Q: An arginine sits on a strand of the target, close to several isoleucines. What protein is this, and what faces it?

A: The target is a DUF538 domain-containing protein from rosids, and the binder is a 64-residue miniprotein that meets it with two helices. All structures and binding effects here are computed, not measured in a laboratory.

Q: These are the sequences.

Target: MSSQQLIATHRDGAEIHHGEDVCKQKSHQLLEKMHLPCGLLPLDDVVEFGYNATSGFVWLKQKKRKEHRFHAVGRTVSYDTEVMGFVEEHRMRRLSGVKSKEILIWVSISDIYVDPSTDPDKITFANGTGISRSFPITAFQLEEGEDGNGTNGKK

Starting binder: SQLEEDREQYATLRDLLGQSIRAIAKYEREGDPANAGKLRWLRNFKRSLRRAIRETARRIARAQ

Modelled complex:
Amino acid sequence: MSSQQLIATHRDGAEIHHGEDVCKQKSHQLLEKMHLPCGLLPLDDVVEFGYNATSGFVWLKQKKRKEHRFHAVGRTVSYDTEVMGFVEEHRMRRLSGVKSKEILIWVSISDIYVDPSTDPDKITFANGTGISRSFPITAFQLEEGEDGNGTNGKK
Amino acid sequence: SQLEEDREQYATLRDLLGQSIRAIAKYEREGDPANAGKLRWLRNFKRSLRRAIRETARRIARAQ
Repeated sequence: MSSQQLIATHRDGAEIHHGEDVCKQKSHQLLEKMHLPCGLLPLDDVVEFGYNATSGFVWLKQKKRKEHRFHAVGRTVSYDTEVMGFVEEHRMRRLSGVKSKEILIWVSISDIYVDPSTDPDKITFANGTGISRSFPITAFQLEEGEDGNGTNGKK
Repeated sequence: SQLEEDREQYATLRDLLGQSIRAIAKYEREGDPANAGKLRWLRNFKRSLRRAIRETARRIARAQ
């Protein structure tokens, strides 16, 4: 099913917002509600946010593809112009539009989750083949002031 | 340091390689043709990992 068909299927009854500030605020609220770190989706120029609470389906549209460097773990993650998936307590699943750069190649991420009964301080990124990486959850919280101490994190 | 970064990269690559080998073995045992795409991807990923491990090991050896 194409991304457009999936969005259309879940659009009826969904909470939909436009405008960068509102969309960012709503995405952070949703992640917080699901006990996921709010820094997981550091999108810019977000033009649309949608969330269907009945199905758990969420989508975000941004103007341009973005690469973001999570400096605390030395990982680069890319976010396509359309990012979508299903969100539940401690987990996003069936993600589309998110890839992690594993040293050599881009790897599509299908699931991001925390297992609070086993290790509440770790977050796991998994792809559909069973490969996974775990990191400290604090590496993906929002930084103080969003842009830290003025450093832009360039080399 | 570059040496410390290369050692961390080497450990990460070795872990991913182990995960890939185990996943390939699992899917081969199951024999489900629906997993053919996953197997192809994993075999390519494993090949890339082995190449990167060799390159990283060479950098570490030259730095010592």

Each variant is compared with the parent, the best design so far. Is L16F a predicted gain, loss or neutral change for binding?

A: A gain. On the binder's first helix, Leu16 touches only the target's Arg133. Phe16 keeps that contact and also reaches Glu102 and Ile131, so the broad ring probably covers more of the surface. L16F is carried forward.

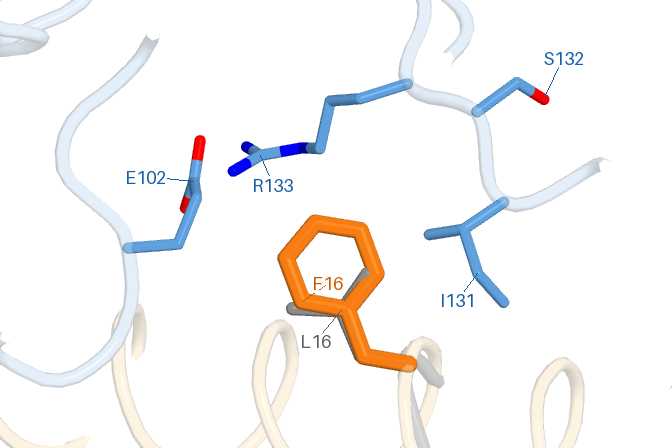
L16F beside Glu102, Ile131, Ser132 and Arg133, with the old side chain gray, the new one orange and target residues blue. Each close-up shows one of several predicted models, with close polar atoms joined by dashes; some don't hold up in repeat predictions, and the text doesn't count them.

Q: Does Q19H show enhanced predicted affinity over the parent?

A: No, greatly diminished. Gln19, in the first helix, hydrogen-bonds to the backbone of the target's Ser132. With histidine, no reliable binding arrangement emerges. A shorter, stiffer side chain may be unable to make that bond. Gln19 stays.

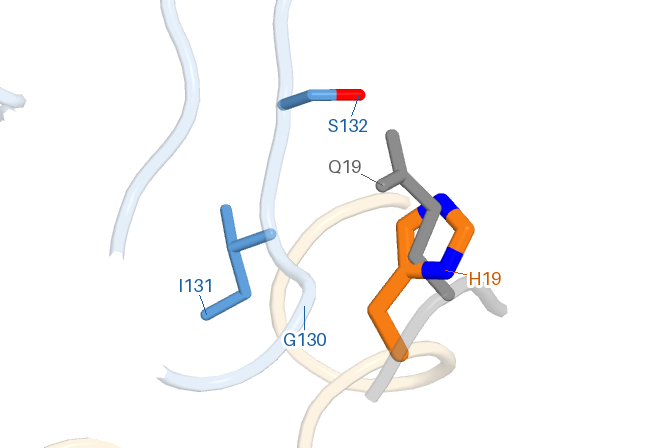
Q19H with the target's Gly130, Ile131 and Ser132.

Q: Assume F16R is introduced. Is binding predicted to drop?

A: Yes, sharply. The phenylalanine lies against the target's Glu102, Ile131 and Arg133, whereas the arginine variant cannot be placed with confidence. Arginine could in principle pair with Glu102, but a positive charge beside Arg133 and the nonpolar Ile131 plausibly costs more. Phe16 stays.

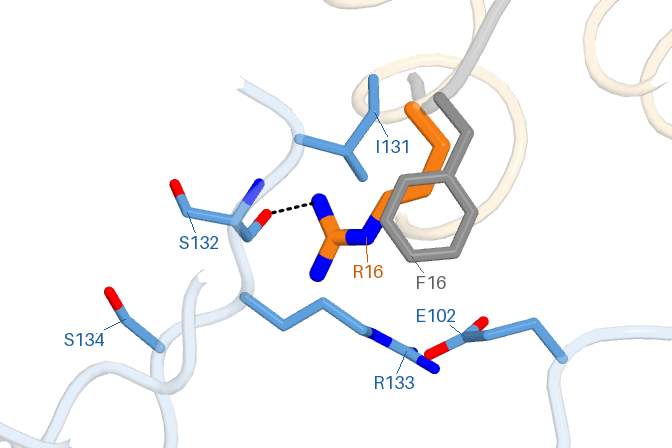
F16R with the target's Glu102, Ile131, Ser132, Arg133 and Ser134.

Q: Does S48H compromise predicted binding?

A: No, it's an improvement. Ser48, on the second helix, only grazes the target's Ile103, while His48 rests against Ile105. The ring seems to span a gap that serine is too small to fill. S48H joins the parent.

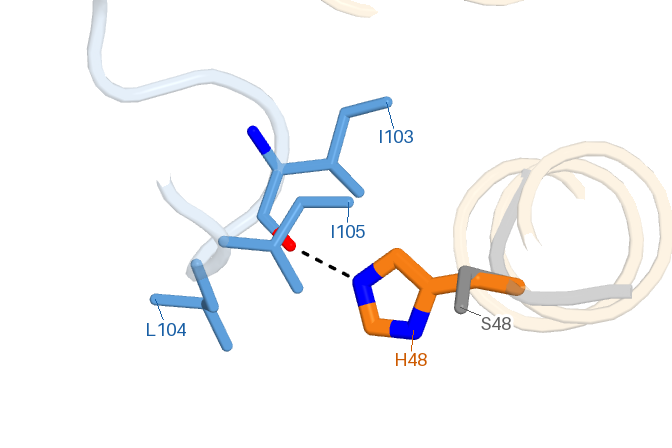
S48H with the target's Ile103, Leu104 and Ile105.

Q: Is complex formation predicted to be favoured or disfavoured by A23L?

A: Favoured. Ala23, in the first helix, scarcely reaches the target's Thr129. Leucine extends onto Gly130 and Ile131. Glycine has no side chain, which likely leaves room for leucine to lie close to the strand and bury nonpolar surface. A23L is kept.

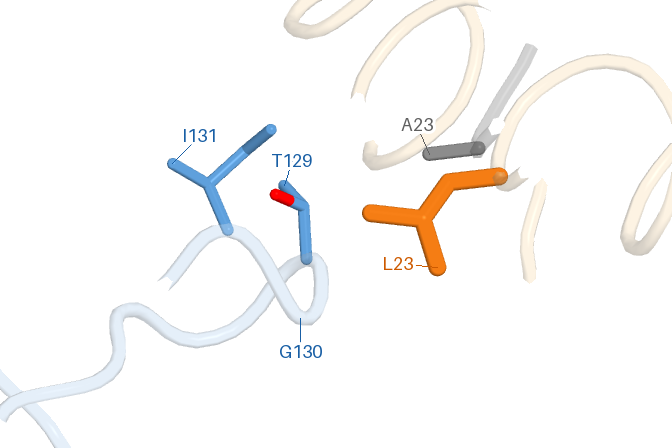
A23L with the target's Thr129, Gly130 and Ile131.

Q: How would you label F45E: predicted gain, loss or neutral?

A: A large loss. In this parent, Phe45 of the second helix sits against the target's Ile103, Ile105 and Ile131. Glutamate just brushes Ile105, and the binder's Tyr27, Trp41 and Leu49 lose their packing against Thr129, Val107 and Ile103, respectively. A charge is probably costly among isoleucines, which offer it no partner. Phe45 remains.

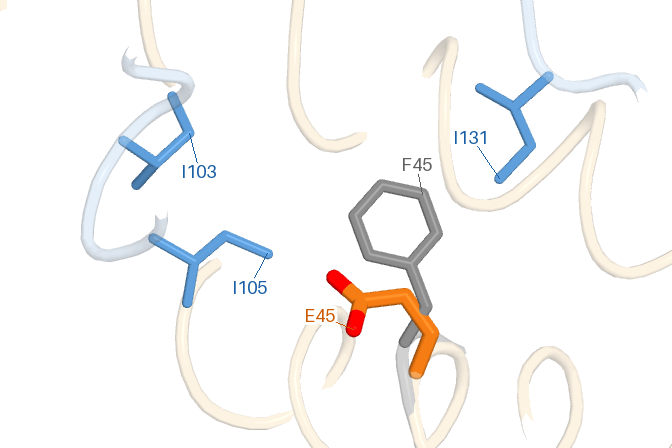
F45E with the target's Ile103, Ile105 and Ile131.

Q: Is predicted affinity enhanced by A52V?

A: No, comparable. Ala52, on the second helix, has no lasting contact with the target. Valine reaches Ile103, while the binder's Tyr27 stops packing against Thr129. An added nonpolar contact need not bring a net benefit, and the parent is unchanged.

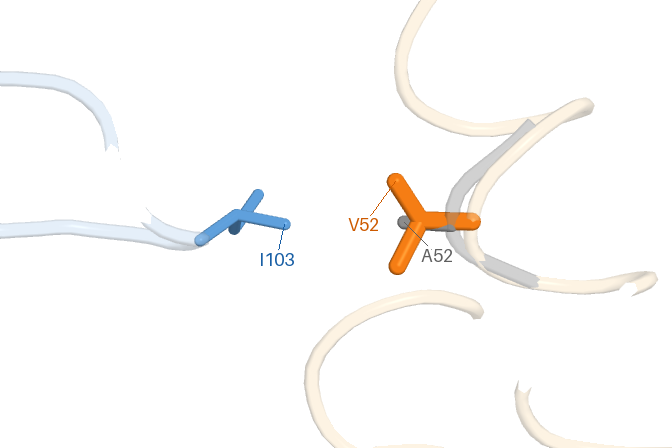
A52V with the target's Ile103.

Q: With A63S, is binding predicted to fall?

A: No, it should stay about level. Neither alanine nor serine engages the target from this far end of the second helix. Tyr27 again loses its packing against the target's Thr129, so that contact alone seems to matter little. The mutation is not kept.

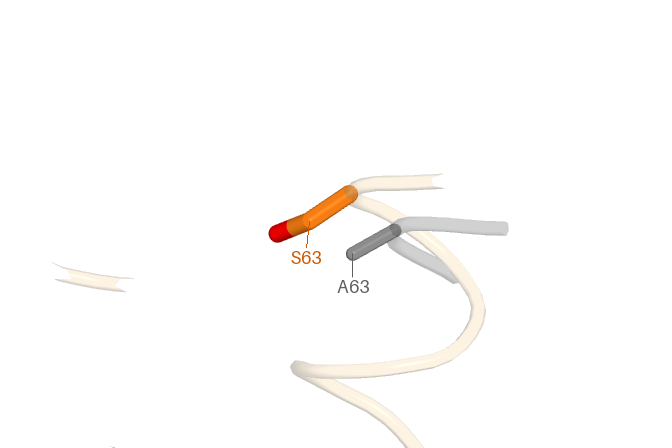
A63S, with no target residue near enough to draw.

Q: Does W41N compromise binding in the prediction?

A: Yes, it does. Trp41, on the second helix, covers the target's Val107 and Thr129, whereas asparagine makes only glancing contact with Thr129. The binder's Tyr27 and Leu49 also lose packing. A small polar amide presumably cannot replace the wide indole ring, and Trp41 stays.

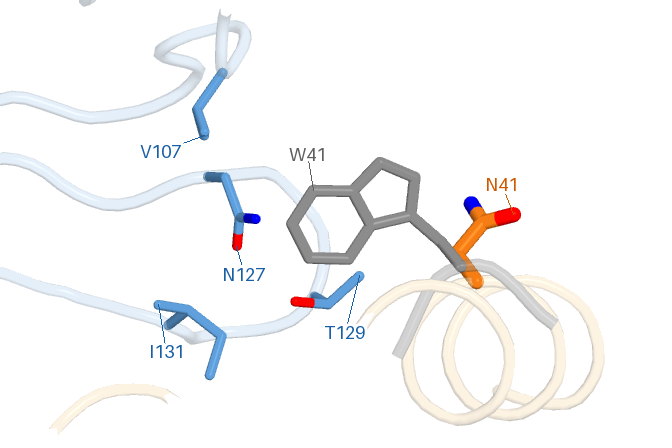
W41N with the target's Val107, Asn127, Thr129 and Ile131.

Q: Do the predictions favour or disfavour the complex with F16H?

A: They strongly disfavour it. Phenylalanine's contacts with the target's Glu102, Ile131 and Arg133 give way to a complex too uncertain to interpret. Histidine is aromatic too, but smaller and more polar, which suggests that this spot needs nonpolar character as well as a ring. Phe16 is retained.

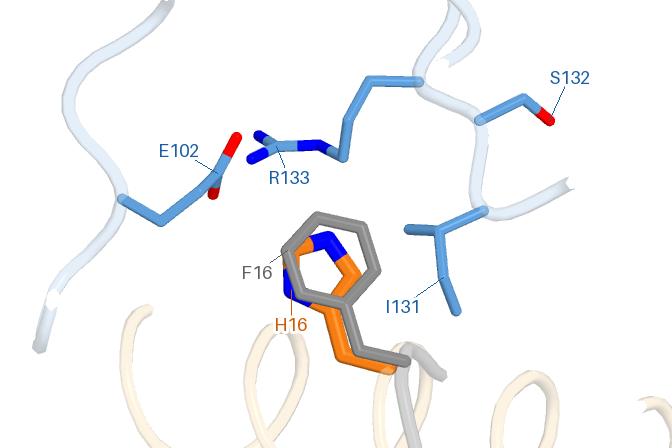
F16H with the target's Glu102, Ile131, Ser132 and Arg133.

Q: Taken together, is T12I/L39I/R58A a predicted gain, loss or neutral change?

A: About neutral. Thr12, in the first helix, both hydrogen-bonds to and leans on the target's Arg133; isoleucine, lacking a hydroxyl, keeps only the packing. Positions 39 and 58 of the second helix make no regular target contact before or after. The hydrogen bond looks dispensable here, though the three effects cannot be separated. None is carried forward.

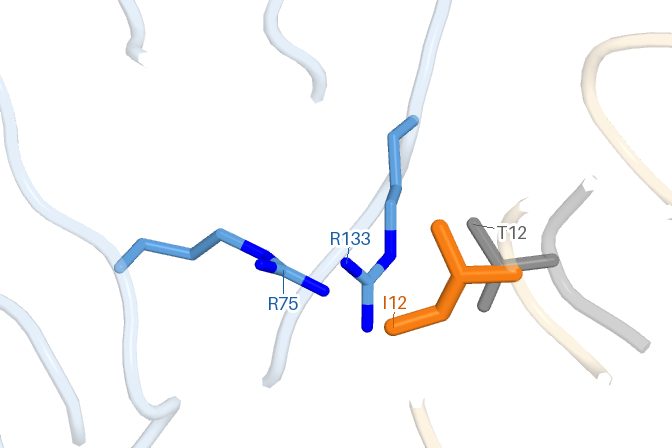
T12I with the target's Arg75 and Arg133.

Q: Does F45I raise predicted affinity above the parent's?

A: No, it lowers it. Isoleucine holds on to the target's Ile105 but gives up phenylalanine's contacts with Ile103 and Ile131, and Tyr27 loses its packing against Thr129. The setback is milder than with glutamate, suggesting that nonpolar character helps but the ring's reach matters too. Phe45 stays.

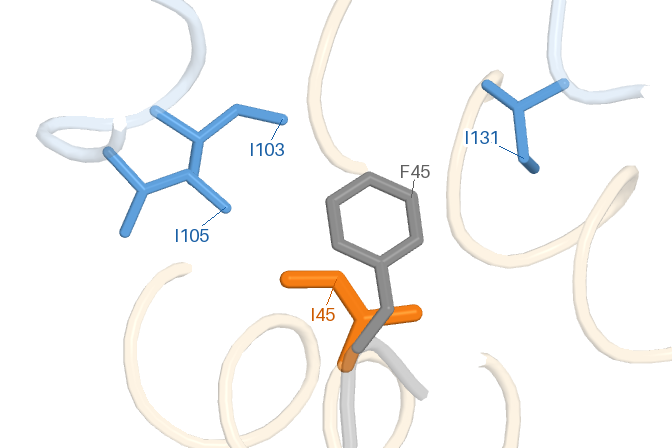
F45I with the target's Ile103, Ile105 and Ile131.

Q: Suppose R7K/L13A/I21T is introduced. Is binding predicted to drop?

A: No, it's predicted to rise substantially. All three lie in the first helix. Positions 7 and 21 have no persistent target contact either way, and Ala13 touches the target's Ile103, as Leu13 does.

Elsewhere, the binder's Glu8 gains a salt bridge to Arg133 and Thr12 meets Ile103, while Phe45 and Leu49 leave Ile103 and Tyr27 loses its packing against Thr129. The smaller residue at 13 may let the helix settle differently, but this variant alone cannot assign credit. All three mutations enter the parent.

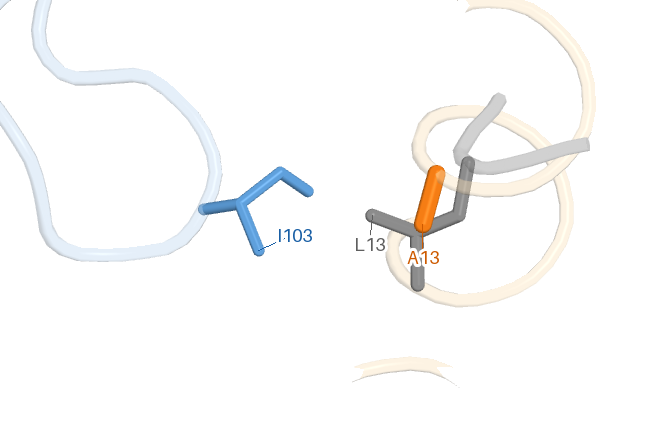
L13A with the target's Ile103.

Q: Is F16G predicted to compromise binding?

A: Yes, plainly. Glycine loses the target's Glu102 and hardly reaches Ile131 and Arg133. Arg133 trades its salt bridge with the binder's Glu8 for one with Asp15, and its hydrogen bond with Thr12 shifts to that residue's backbone. These substitutes apparently cannot make up for the missing ring, and glycine may also loosen the helix. Phe16 is kept.

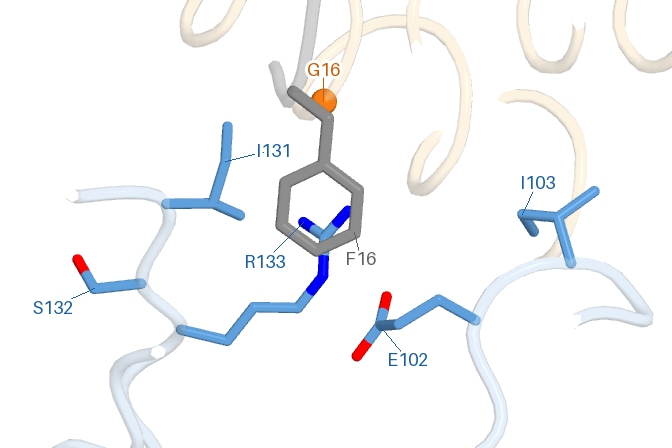
F16G with the target's Glu102, Ile103, Ile131, Ser132 and Arg133.

Q: Is the modelled complex favoured or disfavoured by A13L?

A: Strongly disfavoured. Either residue touches the target's Ile103. With leucine, the binder's Leu49 and Ala52 also reach Ile103, but Thr12 leaves it, and Glu8 loses its salt bridges to Arg75 and Arg133. Leucine's bulk probably holds this end of the helix away from the arginines. Because this reverses just one of the three earlier mutations, it points to Ala13 as important to their gain. Ala13 stays.

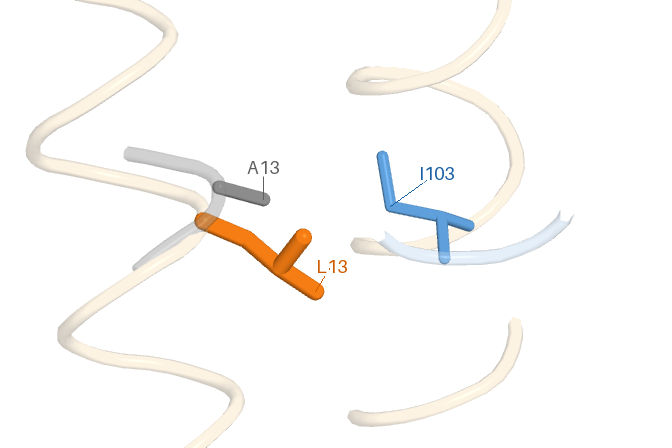
A13L with the target's Ile103.

Q: Does L42K count as a predicted gain, loss or neutral change?

A: A large loss. Leu42, on the second helix, nestles against the target's Thr129 and Ile131. Lysine still touches Thr129 and adds hydrogen bonds to it, including to its backbone, but loses Ile131. Those bonds likely fail to repay the lost nonpolar contact and the cost of partly burying a charge. Leu42 remains.

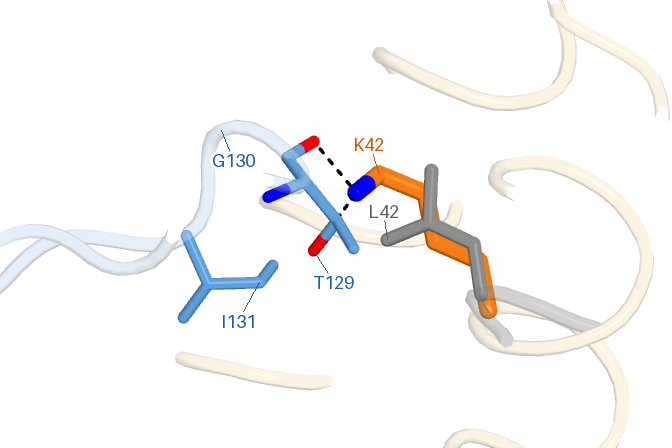
L42K with the target's Thr129, Gly130 and Ile131.

Q: Which design is best overall?

A: The one carrying R7K/L13A/L16F/I21T/A23L/S48H. It is predicted to bind far better than the start, with a confidently modelled interface.

Final binder: SQLEEDKEQYATARDFLGQSTRLIAKYEREGDPANAGKLRWLRNFKRHLRRAIRETARRIARAQ

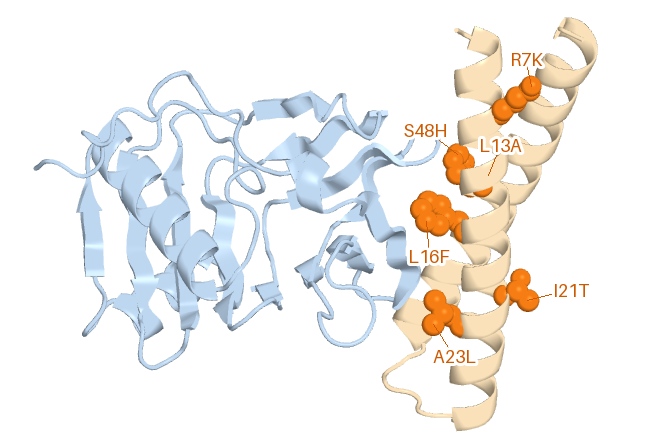
The whole final complex, with the target pale blue, the binder pale orange and side chains that differ from the start as orange spheres.

Q: What does this target want from a binder?

A: The predictions favour broad nonpolar cover over its strands and adjoining loops. On the binder, that means Phe16 against the target's Glu102, Ile131 and Arg133; Phe45 against Ile105 and Ile131; Trp41 over Val107 and Thr129; and leucines at 23 and 42 beside Ile131. His48 adds packing against Ile103 and Ile105 and a hydrogen bond to the Ile103 backbone.

They also favour a small residue at binder position 13, with Glu8 forming salt bridges and Thr12 hydrogen bonds to the target's Arg75 and Arg133. Gln19 bonds to the backbone of Ser132, and Tyr27 to that of Thr129, though Tyr27 itself is never varied.

They argue against the charges tried at binder positions 16, 42 and 45, histidine at 16 or 19, smaller replacements for the rings at 16, 41 and 45, and leucine's bulk at 13. Extra contacts do not ensure a predicted gain, especially when nonpolar packing is given up to make them.